# Varying a nanobody against glutathione S-transferase

The target was a protein annotated as a glutathione S-transferase from the Terrabacteria group, possibly a single domain of it. Its site combined helices, strands and loops, with acidic residues bordering hydrophobic patches.

Target sequence: MIFVHAVLRTEWESAMLNGVYKGPTLETEGFIHCSPIHKIVPVANDNFQGVHGLILLCIEASKVKAEVRWEDLYNEGSEYPHIYGELNFDAVVKTVAFEPNVDGGFSLPPELAEMQ

Starting nanobody (VHH) sequence: EVQLVESGGGLVQPGRSLTLSCAASGFTFRTRDMGWYRQAPGKQRELVAAIYARRLKYADSVKGRFTISRDNAKNSIYLQMNSLRPEDTALYYCARLNPLFGNRPDVWGQGTQVTVSS

In silico complex, binder last:
Amino acid sequence: MIFVHAVLRTEWESAMLNGVYKGPTLETEGFIHCSPIHKIVPVANDNFQGVHGLILLCIEASKVKAEVRWEDLYNEGSEYPHIYGELNFDAVVKTVAFEPNVDGGFSLPPELAEMQ
Amino acid sequence: EVQLVESGGGLVQPGRSLTLSCAASGFTFRTRDMGWYRQAPGKQRELVAAIYARRLKYADSVKGRFTISRDNAKNSIYLQMNSLRPEDTALYYCARLNPLFGNRPDVWGQGTQVTVSS
């Protein structure tokens, strides 16, 4: 099963050079925020409006070494995958550019439609 | 349009209490972490309190005196400030936090002034 994590391309490139990916919230919240593919566009429109330079990490759940919990922390009626630890690189099976449309909103990259 | 509007600031004597409010609009409020920041004259803006899904965070200088809370039905957060001191004098800002940027603010209110003076 594939789920995704949005990150700045520059942060991902830095992580590859350093050999570890922690994401921006692991230290402060204790986990890496992820999304099922069908939820990434609503999540991006709510949280990333107009942000350029993003990529989506396509993560194979069975390859993640840290604990993955499916949680509805905000009680919105949907569970999201959270990675409680560093993300091992071999769990990332693909990266996909994720740029906003002219209006600042997002659309699902065609590459992800093929993965559902 | 995303807006954060603070209210409740004023002039108070040391040892007294104030409640600040922040009304949010233009975004899905219940799923966004929020915070209060303050800026004293000549200083940088600093975190006072943050409210996340599972935990609260306070600056050491306000622990035990200040309490952050939220009411998702009213799209609002609050800061209860007890035992106010002159060093709490500052412009207080409501902020919407963004997990992409390590929970740093991506939207600010205009601020509400709190002045603690004998």

Nothing was measured here; structures and outcomes alike were computed. Numbering runs sequentially along each chain, without an antibody scheme.

In the starting model, the binder's CDR1 lay against target D46, N47, Y74 and E76, and CDR2 reached target T28, E71, L73, Y74 and Y84. CDR3 made hydrogen bonds and covered target L8, F48, V51 and L54. Each candidate was built from, and compared with, the incumbent, the best design so far.

## Candidate 1

The edits R to T at position 30, A to L at 53 and R to H at 55 were flagged for a possible loss of predicted affinity. Binder A53 had rested on target L73 and Y74, and binder R55 had hydrogen-bonded to the target's T28 backbone. The candidate could not be placed reliably, and no single edit could be blamed.

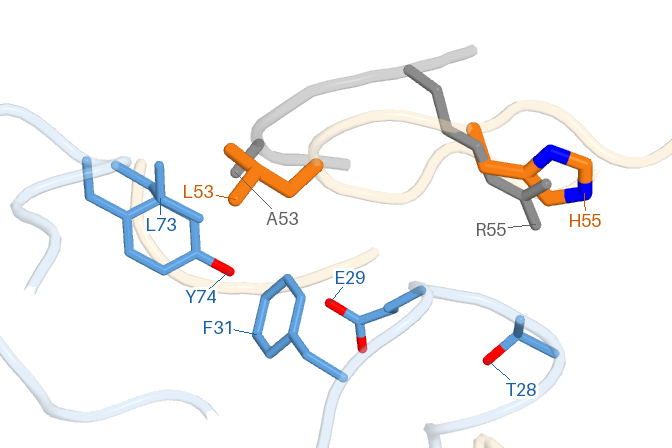
A to L at 53 and R to H at 55 near target T28, L73 and Y74, with old side chains gray, new ones orange and target residues blue. These views use one predicted model apiece and draw its polar contacts as dashes; the text follows the consensus of the predictions, so the two can differ.

## Candidate 2

Due to T to F at position 31, A to F at 53 and P to T at 99, the modelled interaction was undermined. Binder T31 and A53 had both touched target Y74, so two added rings may have crowded that loop, though no trustworthy pose emerged to show it.

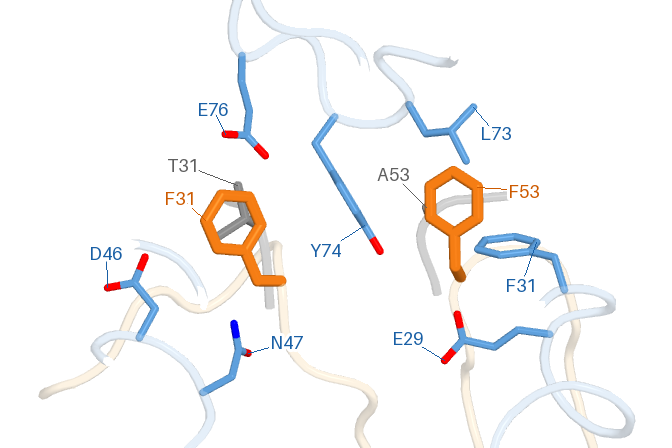
T to F at 31 and A to F at 53, with target L73, Y74 and E76.

## Candidate 3

The predicted affinity conferred by R to K at position 32 roughly equalled the incumbent's. Arginine had hydrogen-bonded to target N47 and the D46 backbone, whereas lysine formed a salt bridge with D46. One polar interaction apparently compensated for the others, and arginine stayed.

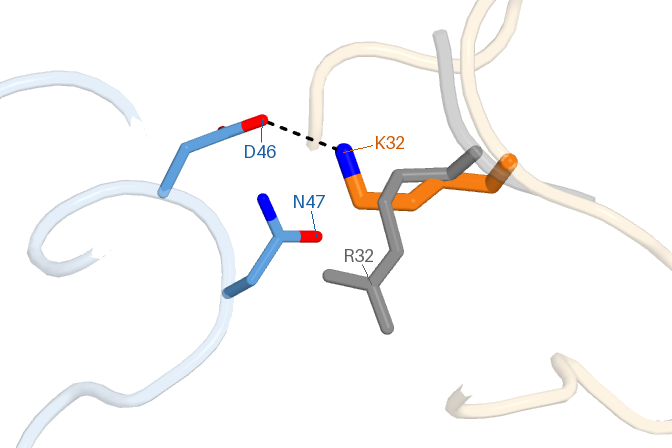
R to K at 32 beside target D46 and N47.

## Candidate 4

On this prediction, N to F at position 98 made binding weaker. Asparagine had hydrogen-bonded to the target's N47 backbone, which a phenyl ring cannot do. That may explain the loss, although the new binding geometry was uncertain.

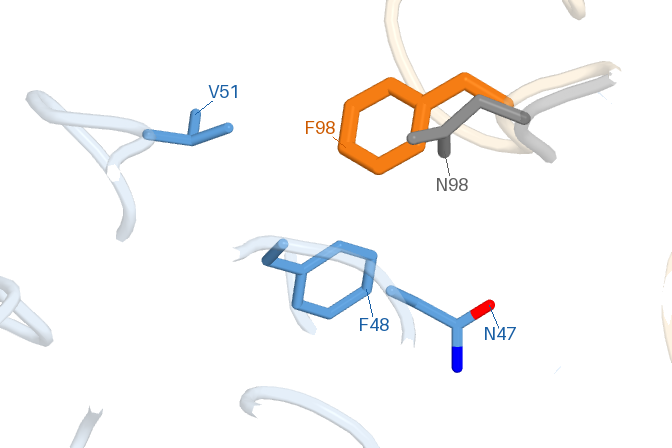
N to F at 98 near target N47, F48 and V51.

## Candidate 5

With P to Y at position 99, computed affinity climbed sharply. Proline had only skimmed the target, while tyrosine lay against target H33 and F48, probably filling underused space with a ring suited to those aromatic neighbours. Binder R30 also gained a hydrogen bond to the target's Y74 backbone. This became the incumbent.

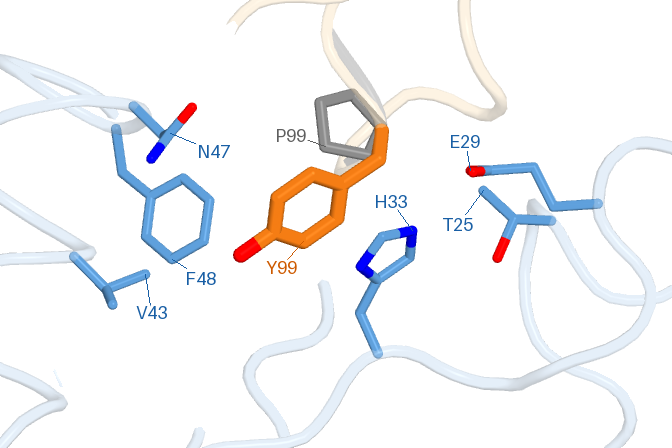
P to Y at 99 with target H33, N47 and F48.

## Candidate 6

G to L at position 102 was flagged for a large loss of predicted affinity. Leucine made fuller contact with target P24, but hydrogen bonds from binder N103 to target E29 and binder R30 to target Y74 disappeared. Glycine's small size or backbone freedom may have let CDR3 settle properly.

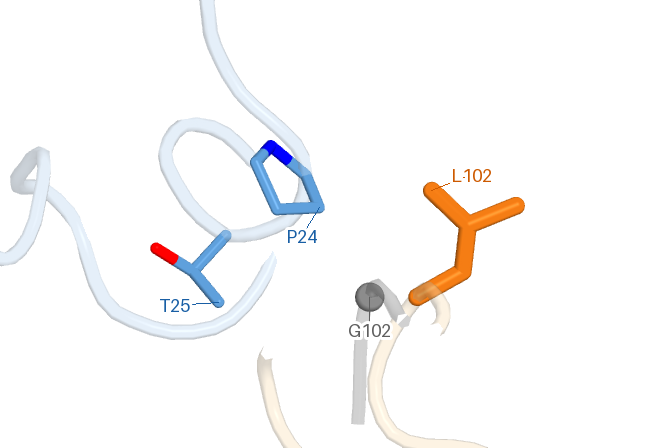
G to L at 102 beside target P24 and T25.

## Candidate 7

Due to K to R at position 57, the modelled interaction was reinforced, and the edit was carried forward. Both side chains merely grazed target T28. Binder D33 gained packing against target Y74, while binder R30 lost backbone hydrogen bonds and binder R54 left target L73. These mixed changes did not explain the gain.

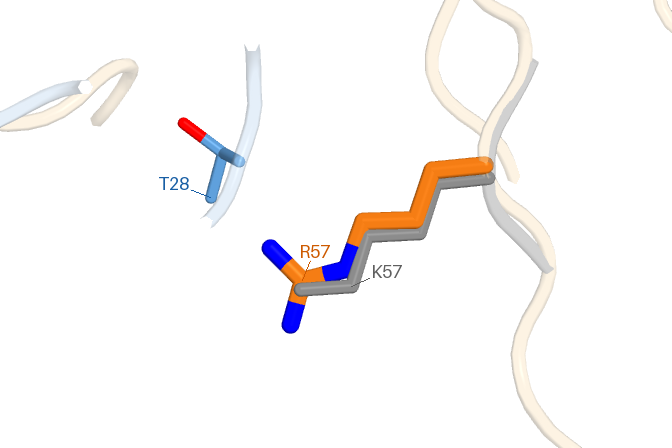
K to R at 57 near target T28.

## Candidate 8

The expected affinity conferred by T to Q at position 31, A to L at 53 and G to V at 102 trailed far behind the incumbent's. All three enlarged side chains, two facing target Y74 and one near target P24. Crowding was plausible, but the complex was too uncertain to interpret.

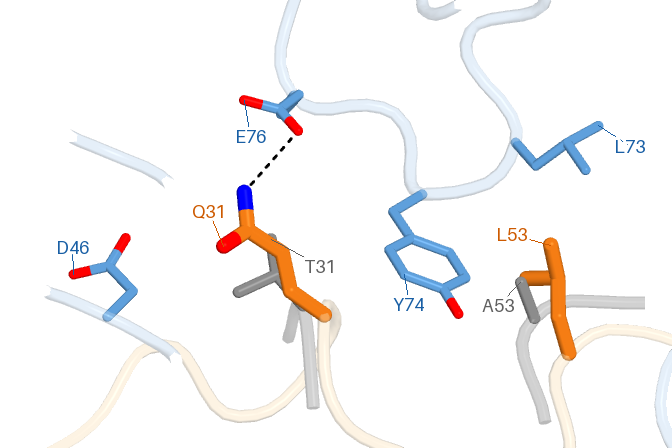
T to Q at 31 and A to L at 53, with target D46, L73, Y74 and E76.

## Candidate 9

N to V at position 98 was predicted to make binding weaker. Valine only brushed target N47, giving up the hydrogen bond to its backbone. With both valine and phenylalanine faring worse, the polar amide seemed to matter more than size.

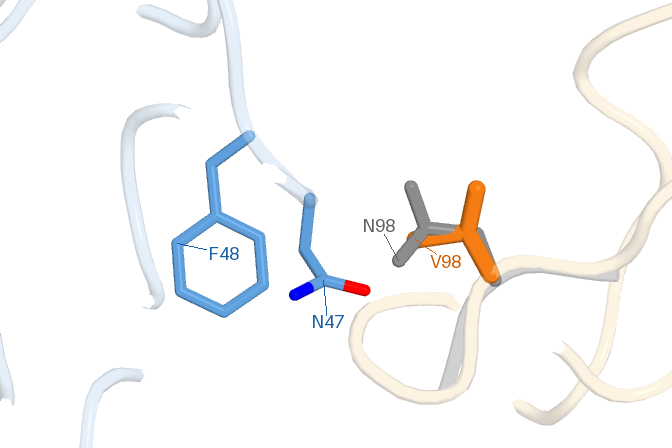
N to V at 98 beside target N47 and F48.

## Candidate 10

With A to I at position 53, R to K at 55 and L to Q at 100, computed affinity fell steeply. Binder L100 had nestled among target F48, V51 and L54, a hydrophobic patch unlikely to suit glutamine. No dependable pose resulted, and the CDR2 edits could equally have contributed.

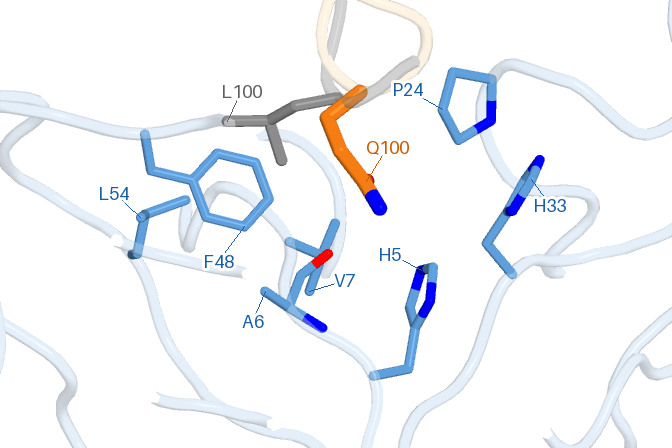
L to Q at 100 with target H33, F48 and L54.

## Candidate 11

R to S at position 30 registered as roughly neutral for predicted affinity. Arginine had leaned on target E76, whereas serine scarcely reached target Y74. The E76 contact therefore looked dispensable, though the incumbent was retained.

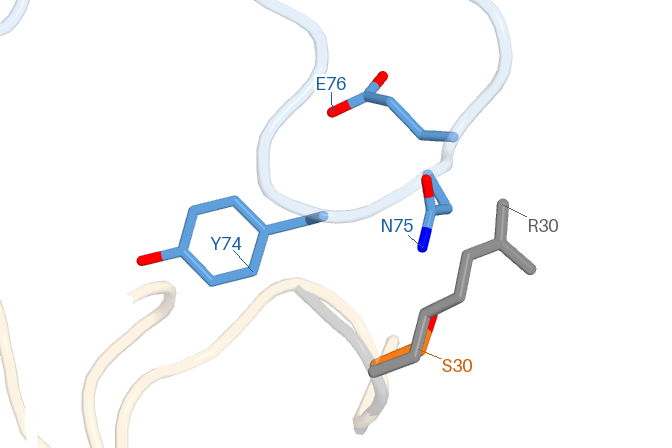
R to S at 30 near target Y74, N75 and E76.

## Candidate 12

Due to T to V at position 31, Y to L at 52 and Y to F at 99, the modelled interaction was strengthened, and all three were kept. Binder V31 exchanged target Y74 for D46 while still touching E76. Binder L52 kept target E29 but lost T28, and binder F99 added target N47 to its neighbours.

Elsewhere, binder T28 gained a hydrogen bond to target D46, binder R30 bonded to the target's N75 backbone, and binder R54 returned to target L73. The benefit may have come from this broader resettling.

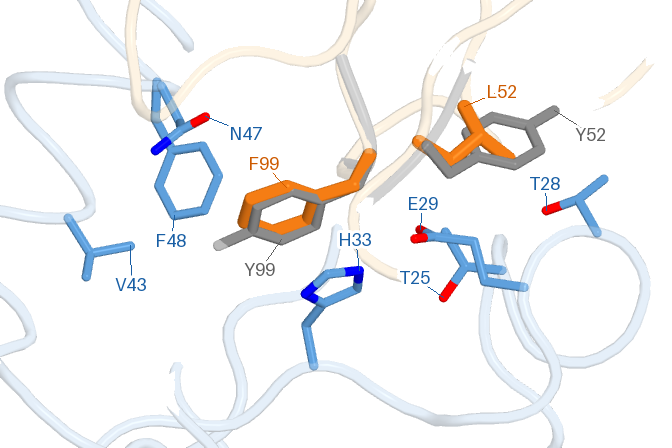
Y to L at 52 and Y to F at 99, with target T28, E29, H33, N47 and F48.

## Candidate 13

The predicted affinity conferred by F to Y at position 99 about matched the incumbent's, so phenylalanine stayed. Both rings sat against target H33, N47 and F48. The hydroxyl seemed unimportant, suggesting that the previous gain owed more to binder position 31, 52 or both.

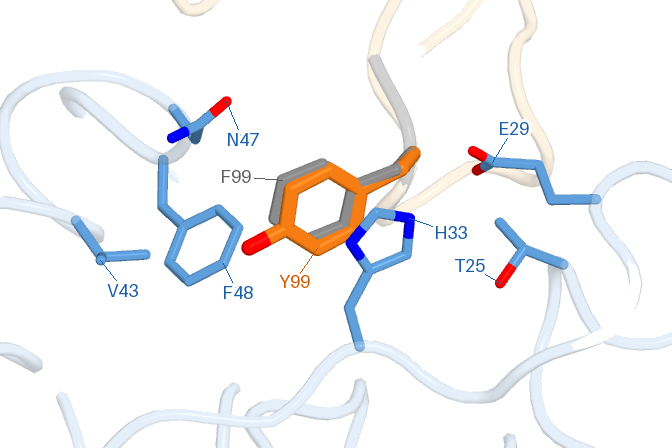
F to Y at 99 among target H33, N47 and F48.

## Candidate 14

On this prediction, A to L at position 53 made binding much weaker. Leucine retained target L73 and Y74 and also reached F31, but binder D33 lost its packing against target Y74, as did binder R30 against target E76. The added bulk probably disturbed CDR1's fit, consistent with the earlier losses whenever this position was enlarged.

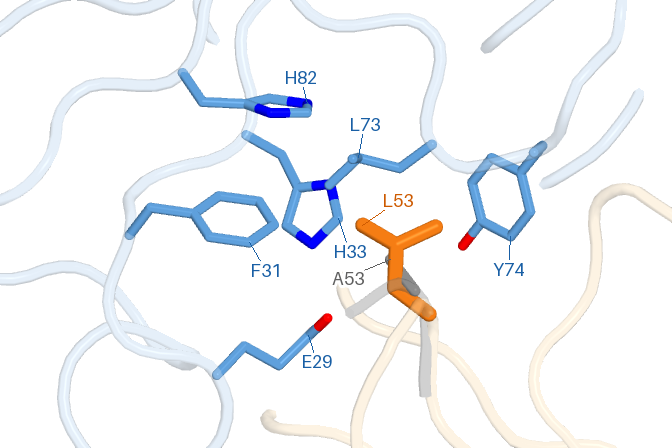
A to L at 53 with target F31, L73 and Y74.

## Candidate 15

With R to Y at position 32, expected affinity dropped heavily, and the binder had no reliable placement. Since lysine had been tolerated, target D46 and N47 appeared to prefer a flexible, positively charged partner to a rigid, neutral ring.

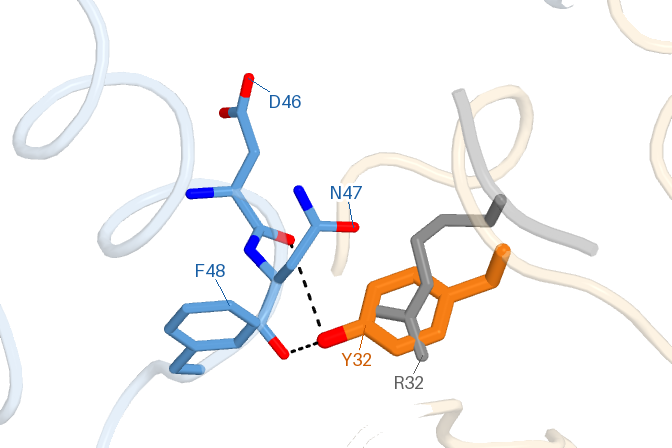
R to Y at 32 near target D46, N47 and F48.

## Candidate 16

R to K at position 54, G to D at 102 and N to P at 103 were flagged for a large loss of predicted affinity. Binder R54 had formed a salt bridge with target E71 and a hydrogen bond with Y84, while binder N103 had bonded to target T28 and E29. Proline lacks that amide, and aspartate added negative charge near an acidic surface. Without a credible pose or separate edits, the cause remained unresolved.

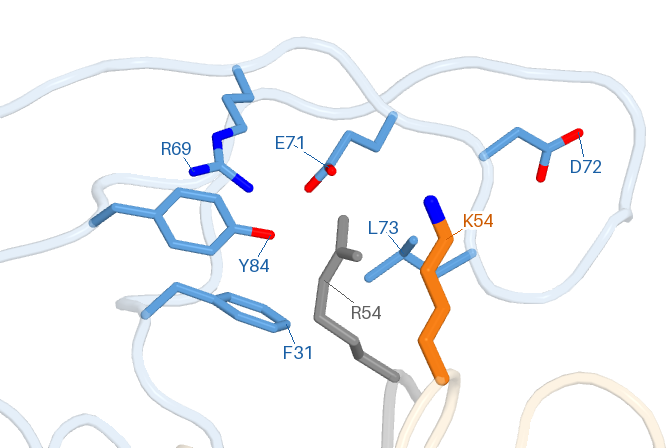
R to K at 54, laid onto the earlier design's pose, with target R69, E71, L73 and Y84.

## Candidate 17

Due to F to G at position 99, the modelled interaction was severely undermined. Glycine surrendered the packing against target H33, N47 and F48, and binder F101 lost target V51. The ring probably both filled this space and steadied CDR3.

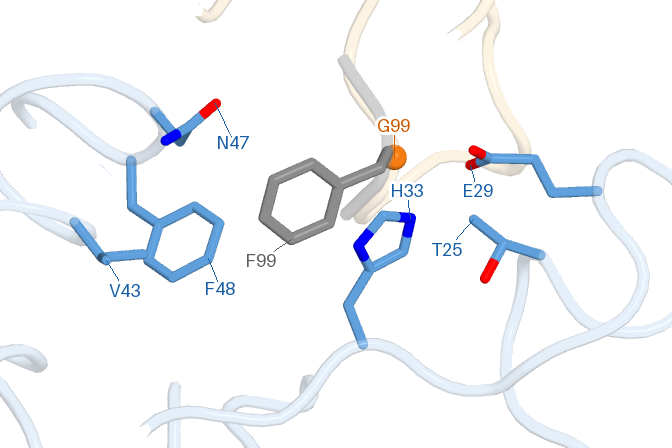
F to G at 99 beside target H33, N47 and F48.

## What this target wants from a binder

Candidate 12 ranked best, with predicted binding far above the start. It carried T to V at position 31, Y to L at 52, K to R at 57 and P to F at 99, and its interface was modelled with confidence.

Final sequence: EVQLVESGGGLVQPGRSLTLSCAASGFTFRVRDMGWYRQAPGKQRELVAAILARRLRYADSVKGRFTISRDNAKNSIYLQMNSLRPEDTALYYCARLNFLFGNRPDVWGQGTQVTVSS

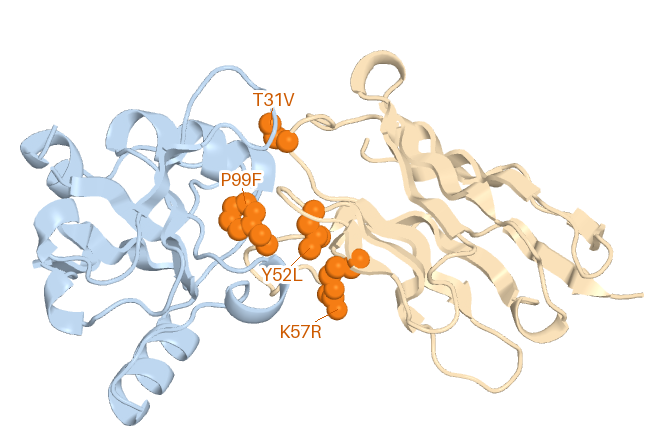
The whole final complex, target pale blue and binder pale orange, with side chains that differ from the start as orange spheres.

The predictions favored an aromatic ring at binder position 99, either phenylalanine or tyrosine, against target H33 and F48. They also favored arginine or lysine at binder 32 beside target D46, and asparagine at binder 98 for the target's N47 backbone. Binder V31 and L52 were supported only together, R57 helped for unclear reasons, and position 30 accepted serine.

Binder L100 and F101 covered the hydrophobic patch, while binder D33, R54, R55 and N103 supplied polar contacts. None was edited alone, so the case for keeping them rested mainly on the modelled structure.

The predictions argued against removing the ring at binder position 99, putting tyrosine at 32 or a hydrophobic residue at 98, and enlarging A53 or G102. At those last two positions, leucine touched more of the target yet ranked far worse, so small side chains were favored.